Our starting design is an antibody Fv, modelled with its heavy-chain (HC) and light-chain (LC) loops laid across a helical face of a bacterial rubrerythrin diiron-binding domain-containing protein.

The target sequence is: MDIFQFAMQMEVDGEKYYRNLAKKAPHKGIANILNMLADDEMKHYNVFRELKSKTPEMLATQVLANAKNVFQKMKDESPDIKFDISDIELYKKAQEVEKESQDFYLEKSKEIKQQPQREMFLRIAEEEERHYFLLDHLIDFLSKPYTWLENAEFFHLDEY

The starting design is: VH: EVKLVESGEGLVKPGGSLKLSCAASGFDFSLYRMSWVRQTPEKRLDWVAYILRSGSSSYYADTVKGRFTISRDNARNTLYLQMSSLKSEDTAMYYCTRLPPPFQGNYFEVWGTGTTVTVSS VL: DIVMTQSQKFMSTSVGDRVSVTCKASQNVHDFLAWYQQKSGQSPKVVIYSASNRYSGVPDRFTGSGSGTDFTLTISNVQSEDLAEYFCHQYLFTPWTFGGGTKLEIK

Computed backbone of the complex, before any changes:
Amino acid sequence: MDIFQFAMQMEVDGEKYYRNLAKKAPHKGIANILNMLADDEMKHYNVFRELKSKTPEMLATQVLANAKNVFQKMKDESPDIKFDISDIELYKKAQEVEKESQDFYLEKSKEIKQQPQREMFLRIAEEEERHYFLLDHLIDFLSKPYTWLENAEFFHLDEY
Amino acid sequence: EVKLVESGEGLVKPGGSLKLSCAASGFDFSLYRMSWVRQTPEKRLDWVAYILRSGSSSYYADTVKGRFTISRDNARNTLYLQMSSLKSEDTAMYYCTRLPPPFQGNYFEVWGTGTTVTVSS
Amino acid sequence: DIVMTQSQKFMSTSVGDRVSVTCKASQNVHDFLAWYQQKSGQSPKVVIYSASNRYSGVPDRFTGSGSGTDFTLTISNVQSEDLAEYFCHQYLFTPWTFGGGTKLEIK
């Protein structure tokens, strides 16, 4: 109904989506990445729940930095991980929603009069962008496993 | 109550253009992704296009890509479909549809009443 | 493109019967599958989403089952108002695609 309730719904739906994907993941490294995304979604949910009446603290996501180590370990230990096309589509769906969530938070921040609330919407929008990039690299990893050994793009995740 | 009402029906020659509109009411239009779906005279259903809540991104079936443009005006609660380079196979009933909230899927949970497009010489 | 096949185009049944409409996807679509009901002269209405979840207001005699490539819509205790065409729809892969429809006739 209001923008805070809609935001909370998006975040809890996202948390559930990532948890379910993590259960199906063929490698624990992928499951760890998906659970880190789910944890961030729940963090955002808790922030939105309280934001209407007070200014909660939010620790900045470390998801890109943490994922870099996981990708490197998977590259070294399991270079033959492959997903079928239908599994990859599940991650593309999530990536689309992360972009949509970022756009929603940016757009609605313009409607918010209280500066602490507006700033938090902007911070969460930035975290959704980091989720987008993480999913982009995960999709690349699952689509082109042989290019991972020479792909420097993953070693630049922490630049975002 | 939630309502979607299409307009802009027409008879057009091949190569022509037509713009469809869909008026939305009974819900906060700006919170929902929207789509166009068409039904041919043979009753086949074809997804045409969908658009994100803000209008920032849109997606098209290959059969209409480059010829059709989906757009929205959230201030007016209106969805549009600009059609150009029309072909006889574009003849159909066009439905405006609402998608569910993000992560809940991409099925068409609300359908409009439909508007007819006929392309013939 | 994912081809959705409804092998039976017409089915006849009687009030009180149990009928099953089948749908097969050409690739794994997980549970990203919906069923629509379209009565003559009306717009389609969603009946089932996520393969097995009834949409709000849908009678519990409608049951969706299956996952992956094989899906079934079952109507138990068929009522005269269930006279309609039924379509399956996959929404995992773009372009999203529909089955050809199954027209249910009530005797």
């Amino acid at each position: 109904m209001d923008i805070f309730q809609f935001a909370m719904q998006m975040e809890v739906d996202g948390e559930k989506y990532y948890r379910n994907l993590a259960k199906k993941a063929p490698h624990k490294g992928i499951a760890n990445i998906l659970n880190m995304l789910a944890d961030d979604e729940m963090k955002h949910y808790n922030v939105f729940r309280e934001l209407k009446s007070k200014t909660p603290e939010m620790l900045a996501t470390q998801v890109l930095a943490n994922a870099k180590n996981v990708f490197q370990k998977m590259k070294d230990e399991s270079p033959d991980i492959k997903f079928d096309i239908s599994d990859i589509e599940l991650y593309k769906k999530a990536q689309e929603v992360e972009k949509e969530s970022q756009d929603f938070y940016l757009e609605k921040s313009k409607e918010i009069k209280q500066q602490p609330q507006r700033e938090m919407f902007l911070r969460i929008a930035e975290e959704e962008e980091r989720h987008y990039f993480l999913l982009d690299h995960l999709i690349d990893f699952l689509s082109k496993p042989y290019t991972w050994l020479e792909n420097a793009e993953f070693f630049h995740l922490d630049e975002y | 109550e939630v309502k979607l009402v299409e307009s802009g029906e027409g008879l057009v020659k091949p190569g022509g253009s037509l713009k469809l509109s869909c008026a939305a009411s009974g819900f906060d239009f700006s919170l929902y992704r929207m789509s166009w779906v068409r039904q041919t005279p043979e009753k086949r259903l074809d997804w045409v296009a969908y658009i994100l809540r803000s209008g920032s991104s849109s997606y098209y079936a290959d059969t209409v890509k480059g010829r059709f443009t989906i757009s929205r005006d959230n201030a007016r609660n209106t969805l549009y479909l600009q059609m150009s380079s029309l072909k006889s196979e574009d003849t159909a009933m066009y439905y405006c549809t609402r998608l569910p909230p993000p992560f809940q899927g991409n099925y068409f949970e609300v359908w409009g009443t439909g508007t007819t497009v006929t392309v013939s010489s | 493109d994912i081809v959705m096949t409804q092998s039976q185009k017409f089915m006849s049944t009687s009030v009180g019967d149990r009928v099953s409409v089948t749908c097969k996807a050409s690739q794994n679509v997980h549970d990203f599958l919906a069923w629509y009901q379209q009565k003559s002269g009306q717009s389609p209405k969603v009946v089932i989403y996520s393969a097995s979840n009834r949409y709000s207001g849908v009678p519990d005699r409608f049951t969706g089952s299956g996952s992956g490539t094989d899906f079934t819509l079952t109507i138990s205790n068929v009522q005269s108002e269930d006279l309609a065409e039924y379509f399956c729809h996959q929404y995992l892969f773009t372009p999203w695609t529909f089955g050809g429809g199954t027209k249910l006739e009530i005797k």

Every structure here is computed rather than measured, and every verdict on binding is a prediction drawn from a modelled interface. Antibody residues are numbered sequentially along each chain and carry HC or LC; residues without a prefix belong to the target.

In the middle of the interface, HC Phe103 of CDR-H3 lies among Asp13, Gly14, Tyr17, Tyr18, Ala94 and Val97. To one side, HC Leu31 meets Phe6 and Phe104, while HC Arg33, HC Tyr50 and HC Arg53 face the acidic pair Glu96 and Glu100. To the other, the light chain covers Ser86, Asp87, Glu89 and Leu90. Each step makes one edit to the parent sequence, meaning the best design so far.

We begin with HC Pro101→Leu, in CDR-H3, and the calculation favors it. The proline has no steady contact with the target, whereas leucine reaches Phe6. A branched hydrocarbon suits the face of an aromatic ring, so the gain plausibly comes from covering more hydrophobic surface. The leucine is carried forward.

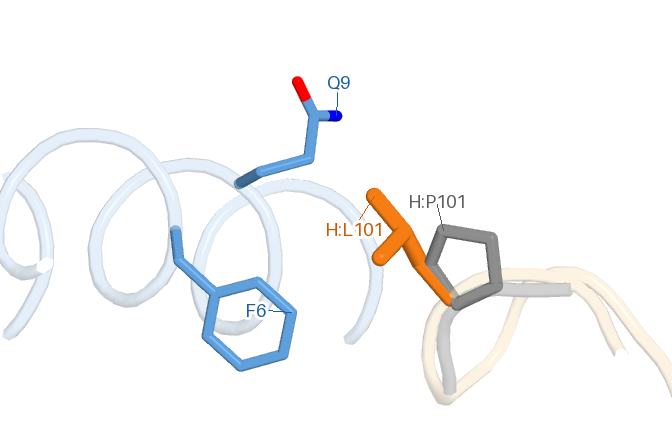
HC Pro101→Leu beside Phe6 and Gln9, with the old side chain gray, the new one orange and target residues blue. These views use one predicted model apiece and draw its polar contacts as dashes; a bond that most other predictions lack is treated as absent in the text.

Further along that loop, HC Asn106→Gln is also favored by the calculation. Asparagine only grazes Lys93; glutamine, one methylene longer, rests against it. Elsewhere HC Arg33 forms salt bridges with Glu96 and Glu100, and HC Leu52 meets Glu96, although HC Leu31 leaves Phe104. The benefit may lie in this wider resettling as much as in the added reach. The glutamine joins the parent sequence.

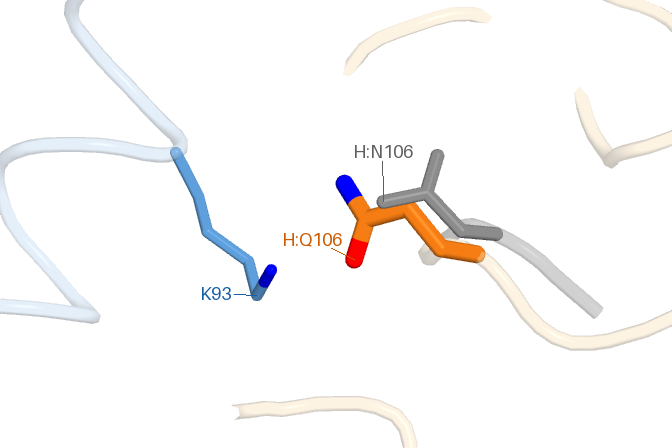
HC Asn106→Gln, shown with Lys93.

Next comes HC Phe103→Val, at the center of the site, which the calculation disfavors. Valine still touches Asp13, Tyr17 and Val97, but gives up Gly14, Tyr18 and Ala94, and the neighboring HC Pro102 comes away from Phe6 and Met10. Glycine and alanine leave room between helices for a large side chain, and valine is probably too short to fill it. The phenylalanine stays.

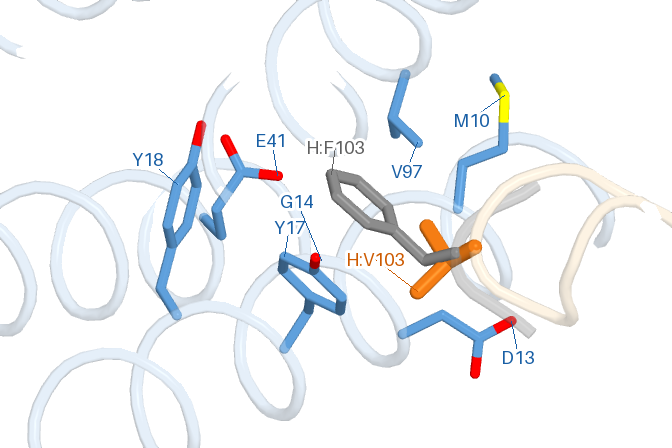
HC Phe103→Val among Met10, Asp13, Gly14, Tyr17, Tyr18 and Val97.

At the same position, HC Phe103→Tyr leaves the prediction about where it was. Tyrosine keeps the phenylalanine's contacts except Tyr18, and its hydroxyl finds no hydrogen bond to the target. Taken with valine, this suggests that the ring is what the pocket rewards. A tie does not replace the parent sequence, so we keep phenylalanine.

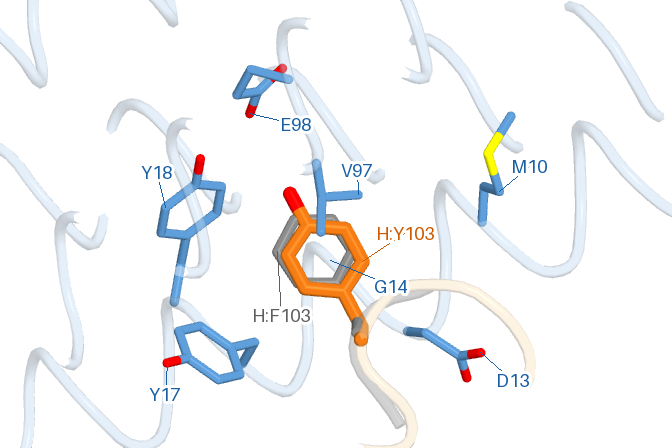
HC Phe103→Tyr among Asp13, Gly14, Tyr17, Tyr18 and Val97.

Over in CDR-L3, LC Leu92→Phe is strongly disfavored by the calculation. Both side chains lie against Ser86, Glu89, Leu90 and Lys93, and both residues make a backbone hydrogen bond to Lys93, so the local contacts do not explain the drop. Further off, HC Arg33 loses its salt bridge to Glu100 and HC Gln106 slips off Lys93. Perhaps the bulkier ring shifts how the whole Fv sits. Leucine is retained.

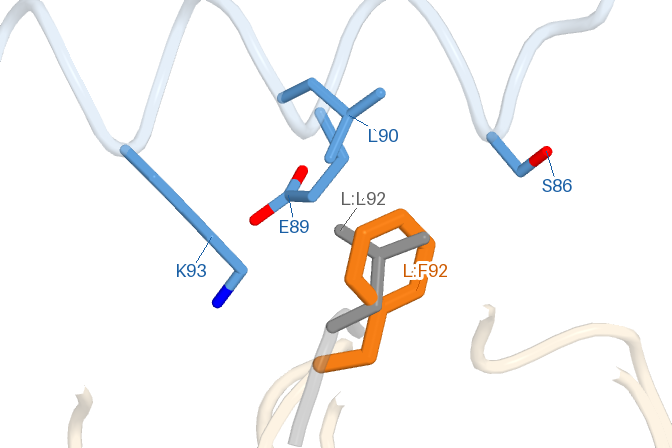
LC Leu92→Phe with Ser86, Glu89, Leu90 and Lys93.

Back in CDR-H3, HC Gln104→Leu is neither favored nor disfavored. Glutamine both touches Asp13 and hydrogen-bonds to it; leucine can only touch it. Meanwhile LC Asn28 picks up a hydrogen bond to Asp84. The bond to Asp13 seems dispensable, as often happens when water can serve as an alternative partner. The parent sequence is unchanged.

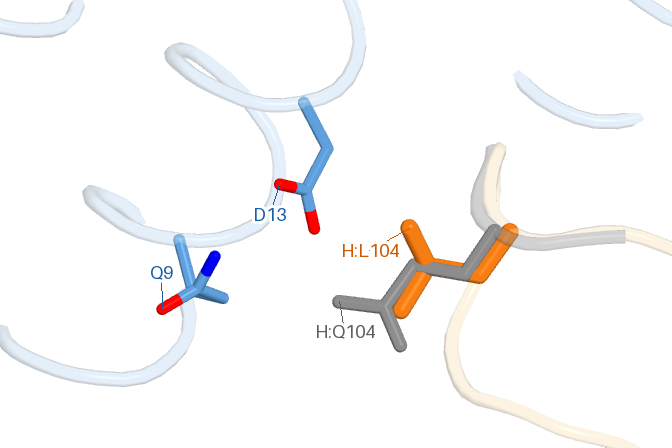
HC Gln104→Leu near Gln9 and Asp13.

For LC Phe93→Asn, in CDR-L3, the calculation is strongly unfavorable. The phenyl ring spans Ile85, Ser86 and Glu89, while asparagine reaches only Glu89. On the heavy-chain side, the salt bridge from HC Arg33 to Glu96 also goes, as does the backbone hydrogen bond from HC Arg53 to Glu100. A small polar amide cannot cover an isoleucine as a ring does, and losing that cover may loosen the fit more widely. We keep phenylalanine.

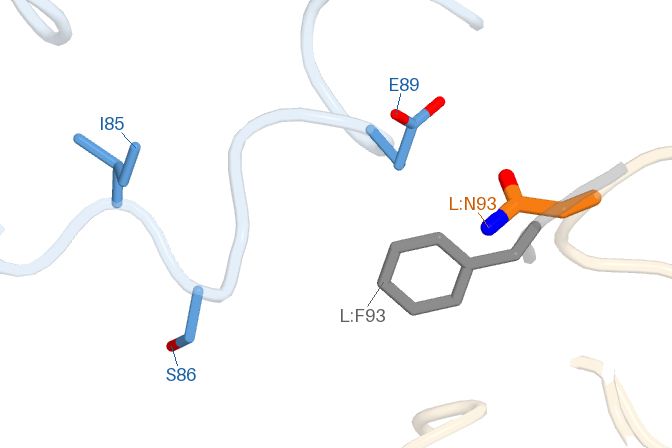
LC Phe93→Asn with Ile85, Ser86 and Glu89.

In CDR-L1, LC Asn28→Tyr comes out about level with the parent sequence. Asparagine hydrogen-bonds to Ser86, and tyrosine stays against that serine without the bond. This looks like a peripheral position where the exact side chain matters little. The edit is not adopted.

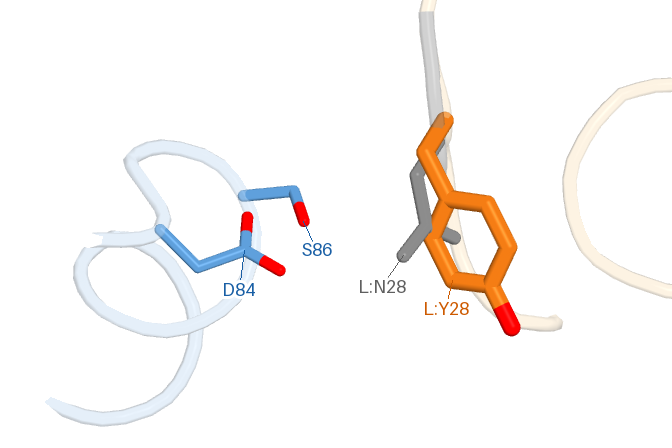
LC Asn28→Tyr near Asp84 and Ser86.

Now consider LC Leu92→Arg, which the calculation disfavors by a wide margin. No reliable binding pose emerges, so we have no new contacts to set against the leucine's. Arginine might seem a natural partner for Glu89, but the site also includes hydrophobic Leu90 and positively charged Lys93. With phenylalanine faring badly too, the likeliest reading is that this spot suits a compact aliphatic side chain. Leucine stays.

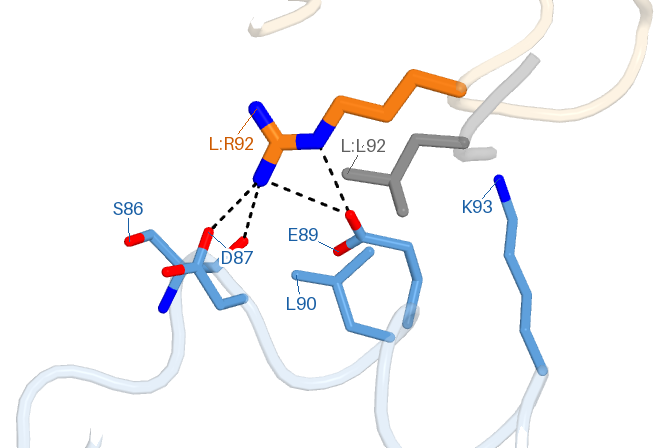
LC Leu92→Arg with Ser86, Asp87, Glu89, Leu90 and Lys93.

The calculation favors the next edit, LC Phe32→Glu in CDR-L1. The phenylalanine lies against Tyr17, Leu90 and Lys93, and glutamate keeps only Leu90, so direct packing does not account for the gain. Next door, however, LC Asp31 gains a salt bridge to Lys24, and the hydrogen bonding to Ser86 rearranges. Removing the ring may let the loop settle differently, and a negative charge may suit the nearby lysines, though the glutamate forms no salt bridge itself. It enters the parent sequence.

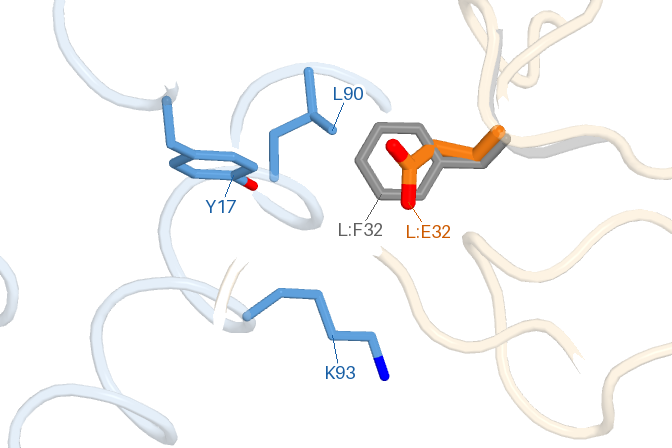
LC Phe32→Glu with Tyr17, Leu90 and Lys93.

One position back, LC Asp31→Glu makes no clear difference to the prediction. Either acid forms the salt bridge to Lys24. Lysine is long and flexible, and can presumably meet a carboxylate at either distance. Aspartate remains.

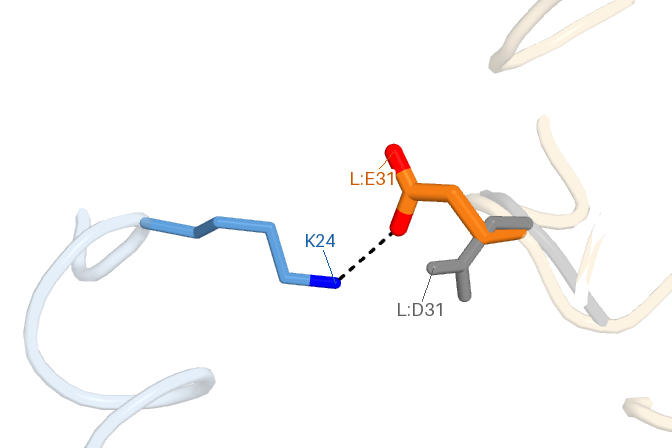
LC Asp31→Glu, shown with Lys24.

In CDR-H1, the calculation is indifferent to HC Leu31→Ile. Leucine and isoleucine both lean on Phe6. They are equal in size and differ in where they branch, a distinction this contact apparently does not sense. We continue with leucine.

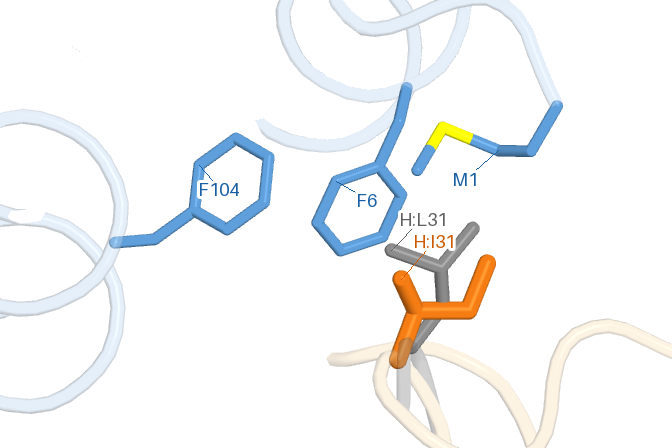
HC Leu31→Ile near Met1, Phe6 and Phe104.

Nearby, HC Arg33→Met is also roughly neutral. Arginine forms salt bridges with both Glu96 and Glu100, whereas methionine merely brushes Glu96. HC Gln106 gains a hydrogen bond to Glu96, which may offset some of the loss. Charged groups also pay to shed water, so even well-placed salt bridges can yield little net benefit. Arginine stays in the parent sequence.

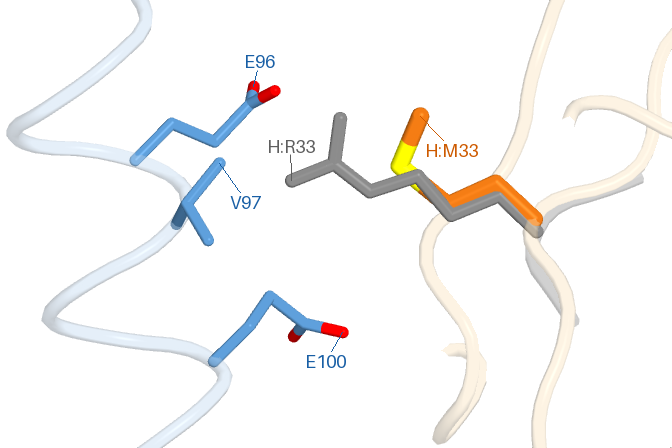
HC Arg33→Met with Glu96, Val97 and Glu100.

We return to LC Asn28→Tyr, now with LC Glu32 in place, and again the calculation has no preference. Here asparagine touches Ser86 and bonds to it through the backbone, while tyrosine hardly reaches it. LC His30 gains a hydrogen bond to that serine, possibly compensating. Asparagine is kept.

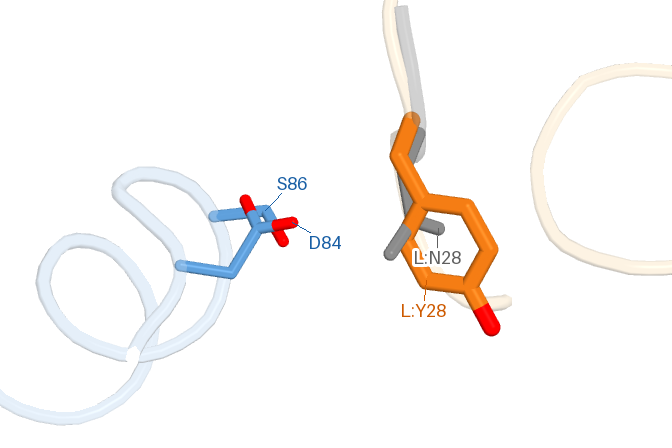
LC Asn28→Tyr in the LC Glu32 background, near Asp84 and Ser86.

In CDR-H2, HC Arg53→Tyr is disfavored by the calculation. Arginine holds Glu100 through a salt bridge and hydrogen bonds involving the backbone. Tyrosine still touches Glu100, and adds packing on Phe104 and a hydrogen bond to its backbone, but it cannot pair with the charge. The distant bridge from LC Asp31 to Lys24 disappears too. The new aromatic contact apparently does not repay these losses, and arginine is retained.

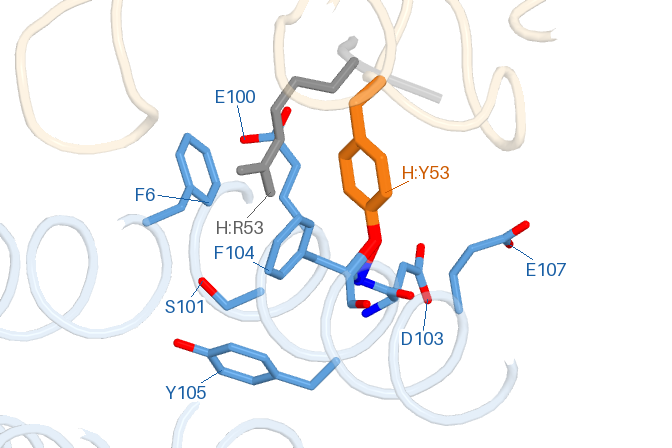
HC Arg53→Tyr with Phe6, Glu100, Ser101 and Phe104.

With LC Asn28→Gln, the prediction is essentially unchanged. Glutamine stays against Ser86 but loses the backbone hydrogen bond, and LC His30 again takes up a bond to the serine. Like tyrosine, it points to a tolerant position, and it is not carried forward.

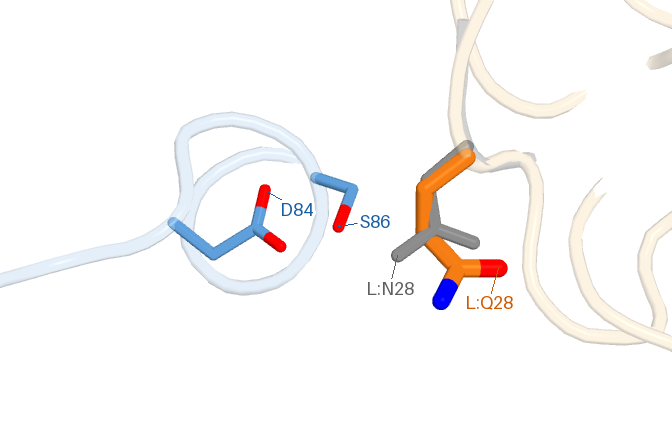
LC Asn28→Gln near Asp84 and Ser86.

In CDR-H3, HC Gln106→Phe draws an even verdict from the calculation. Glutamine rests on Lys93, and the ring extends that contact to Glu96 and Val97, while HC Phe103 exchanges Ala94 for Met10. Both residues reach the lysine better than the original asparagine, but the ring's extra packing may be cancelled by placing a nonpolar group against charged ones. Glutamine stays.

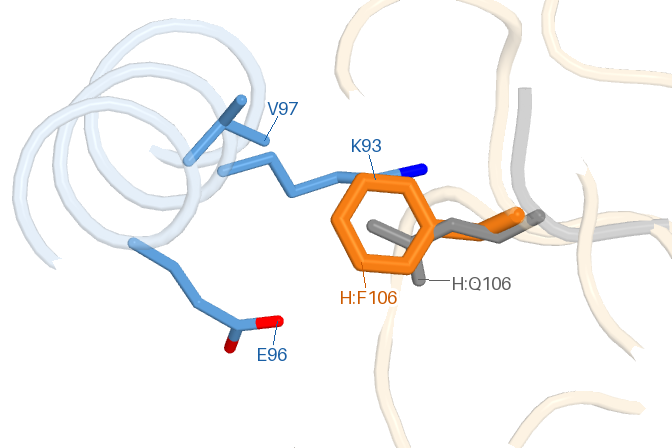
HC Gln106→Phe with Lys93, Glu96 and Val97.

The best design overall therefore carries HC Pro101→Leu, HC Asn106→Gln and LC Phe32→Glu. The calculation strongly favors it over the starting design and models its interface with confidence, although whether it really binds is unknown.

Its sequence is: VH: EVKLVESGEGLVKPGGSLKLSCAASGFDFSLYRMSWVRQTPEKRLDWVAYILRSGSSSYYADTVKGRFTISRDNARNTLYLQMSSLKSEDTAMYYCTRLPLPFQGQYFEVWGTGTTVTVSS VL: DIVMTQSQKFMSTSVGDRVSVTCKASQNVHDELAWYQQKSGQSPKVVIYSASNRYSGVPDRFTGSGSGTDFTLTISNVQSEDLAEYFCHQYLFTPWTFGGGTKLEIK

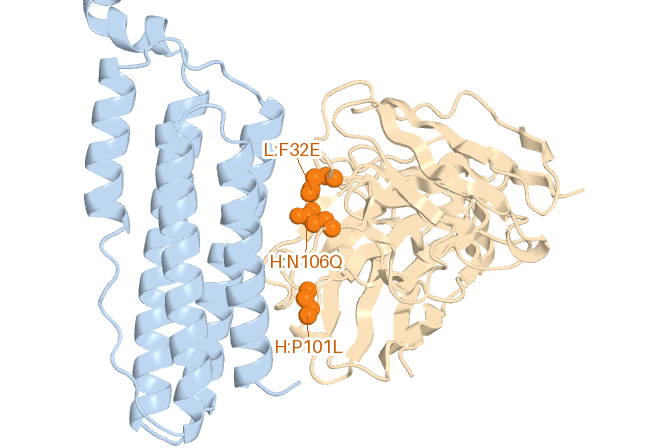
The whole final complex, with the target pale blue, the binder pale orange and the side chains that differ from the start as orange spheres.

So what does this target want from a binder? The predictions favor an aromatic ring, phenylalanine or tyrosine, at HC 103, filling the space by Gly14, Tyr17, Ala94 and Val97. They favor leucine at LC 92 against Leu90, phenylalanine at LC 93 over Ile85, and arginine at HC 53 paired with Glu100. Around those anchors, they favor leucine at HC 101 to cover Phe6, a side chain at HC 106 long enough to reach Lys93, and glutamate over phenylalanine at LC 32, with a neighboring acid at LC 31 facing Lys24. LC 28, HC 31, HC 33 and HC 104 tolerate the replacements tried.

The predictions argue against shrinking the rings at HC 103 and LC 93, putting bulk or positive charge at LC 92, and trading the charge at HC 53 for aromatic packing. More contact is not favored for its own sake: on this surface, the modelled benefit seems to depend on matching each side chain's size and chemistry to the patch it meets.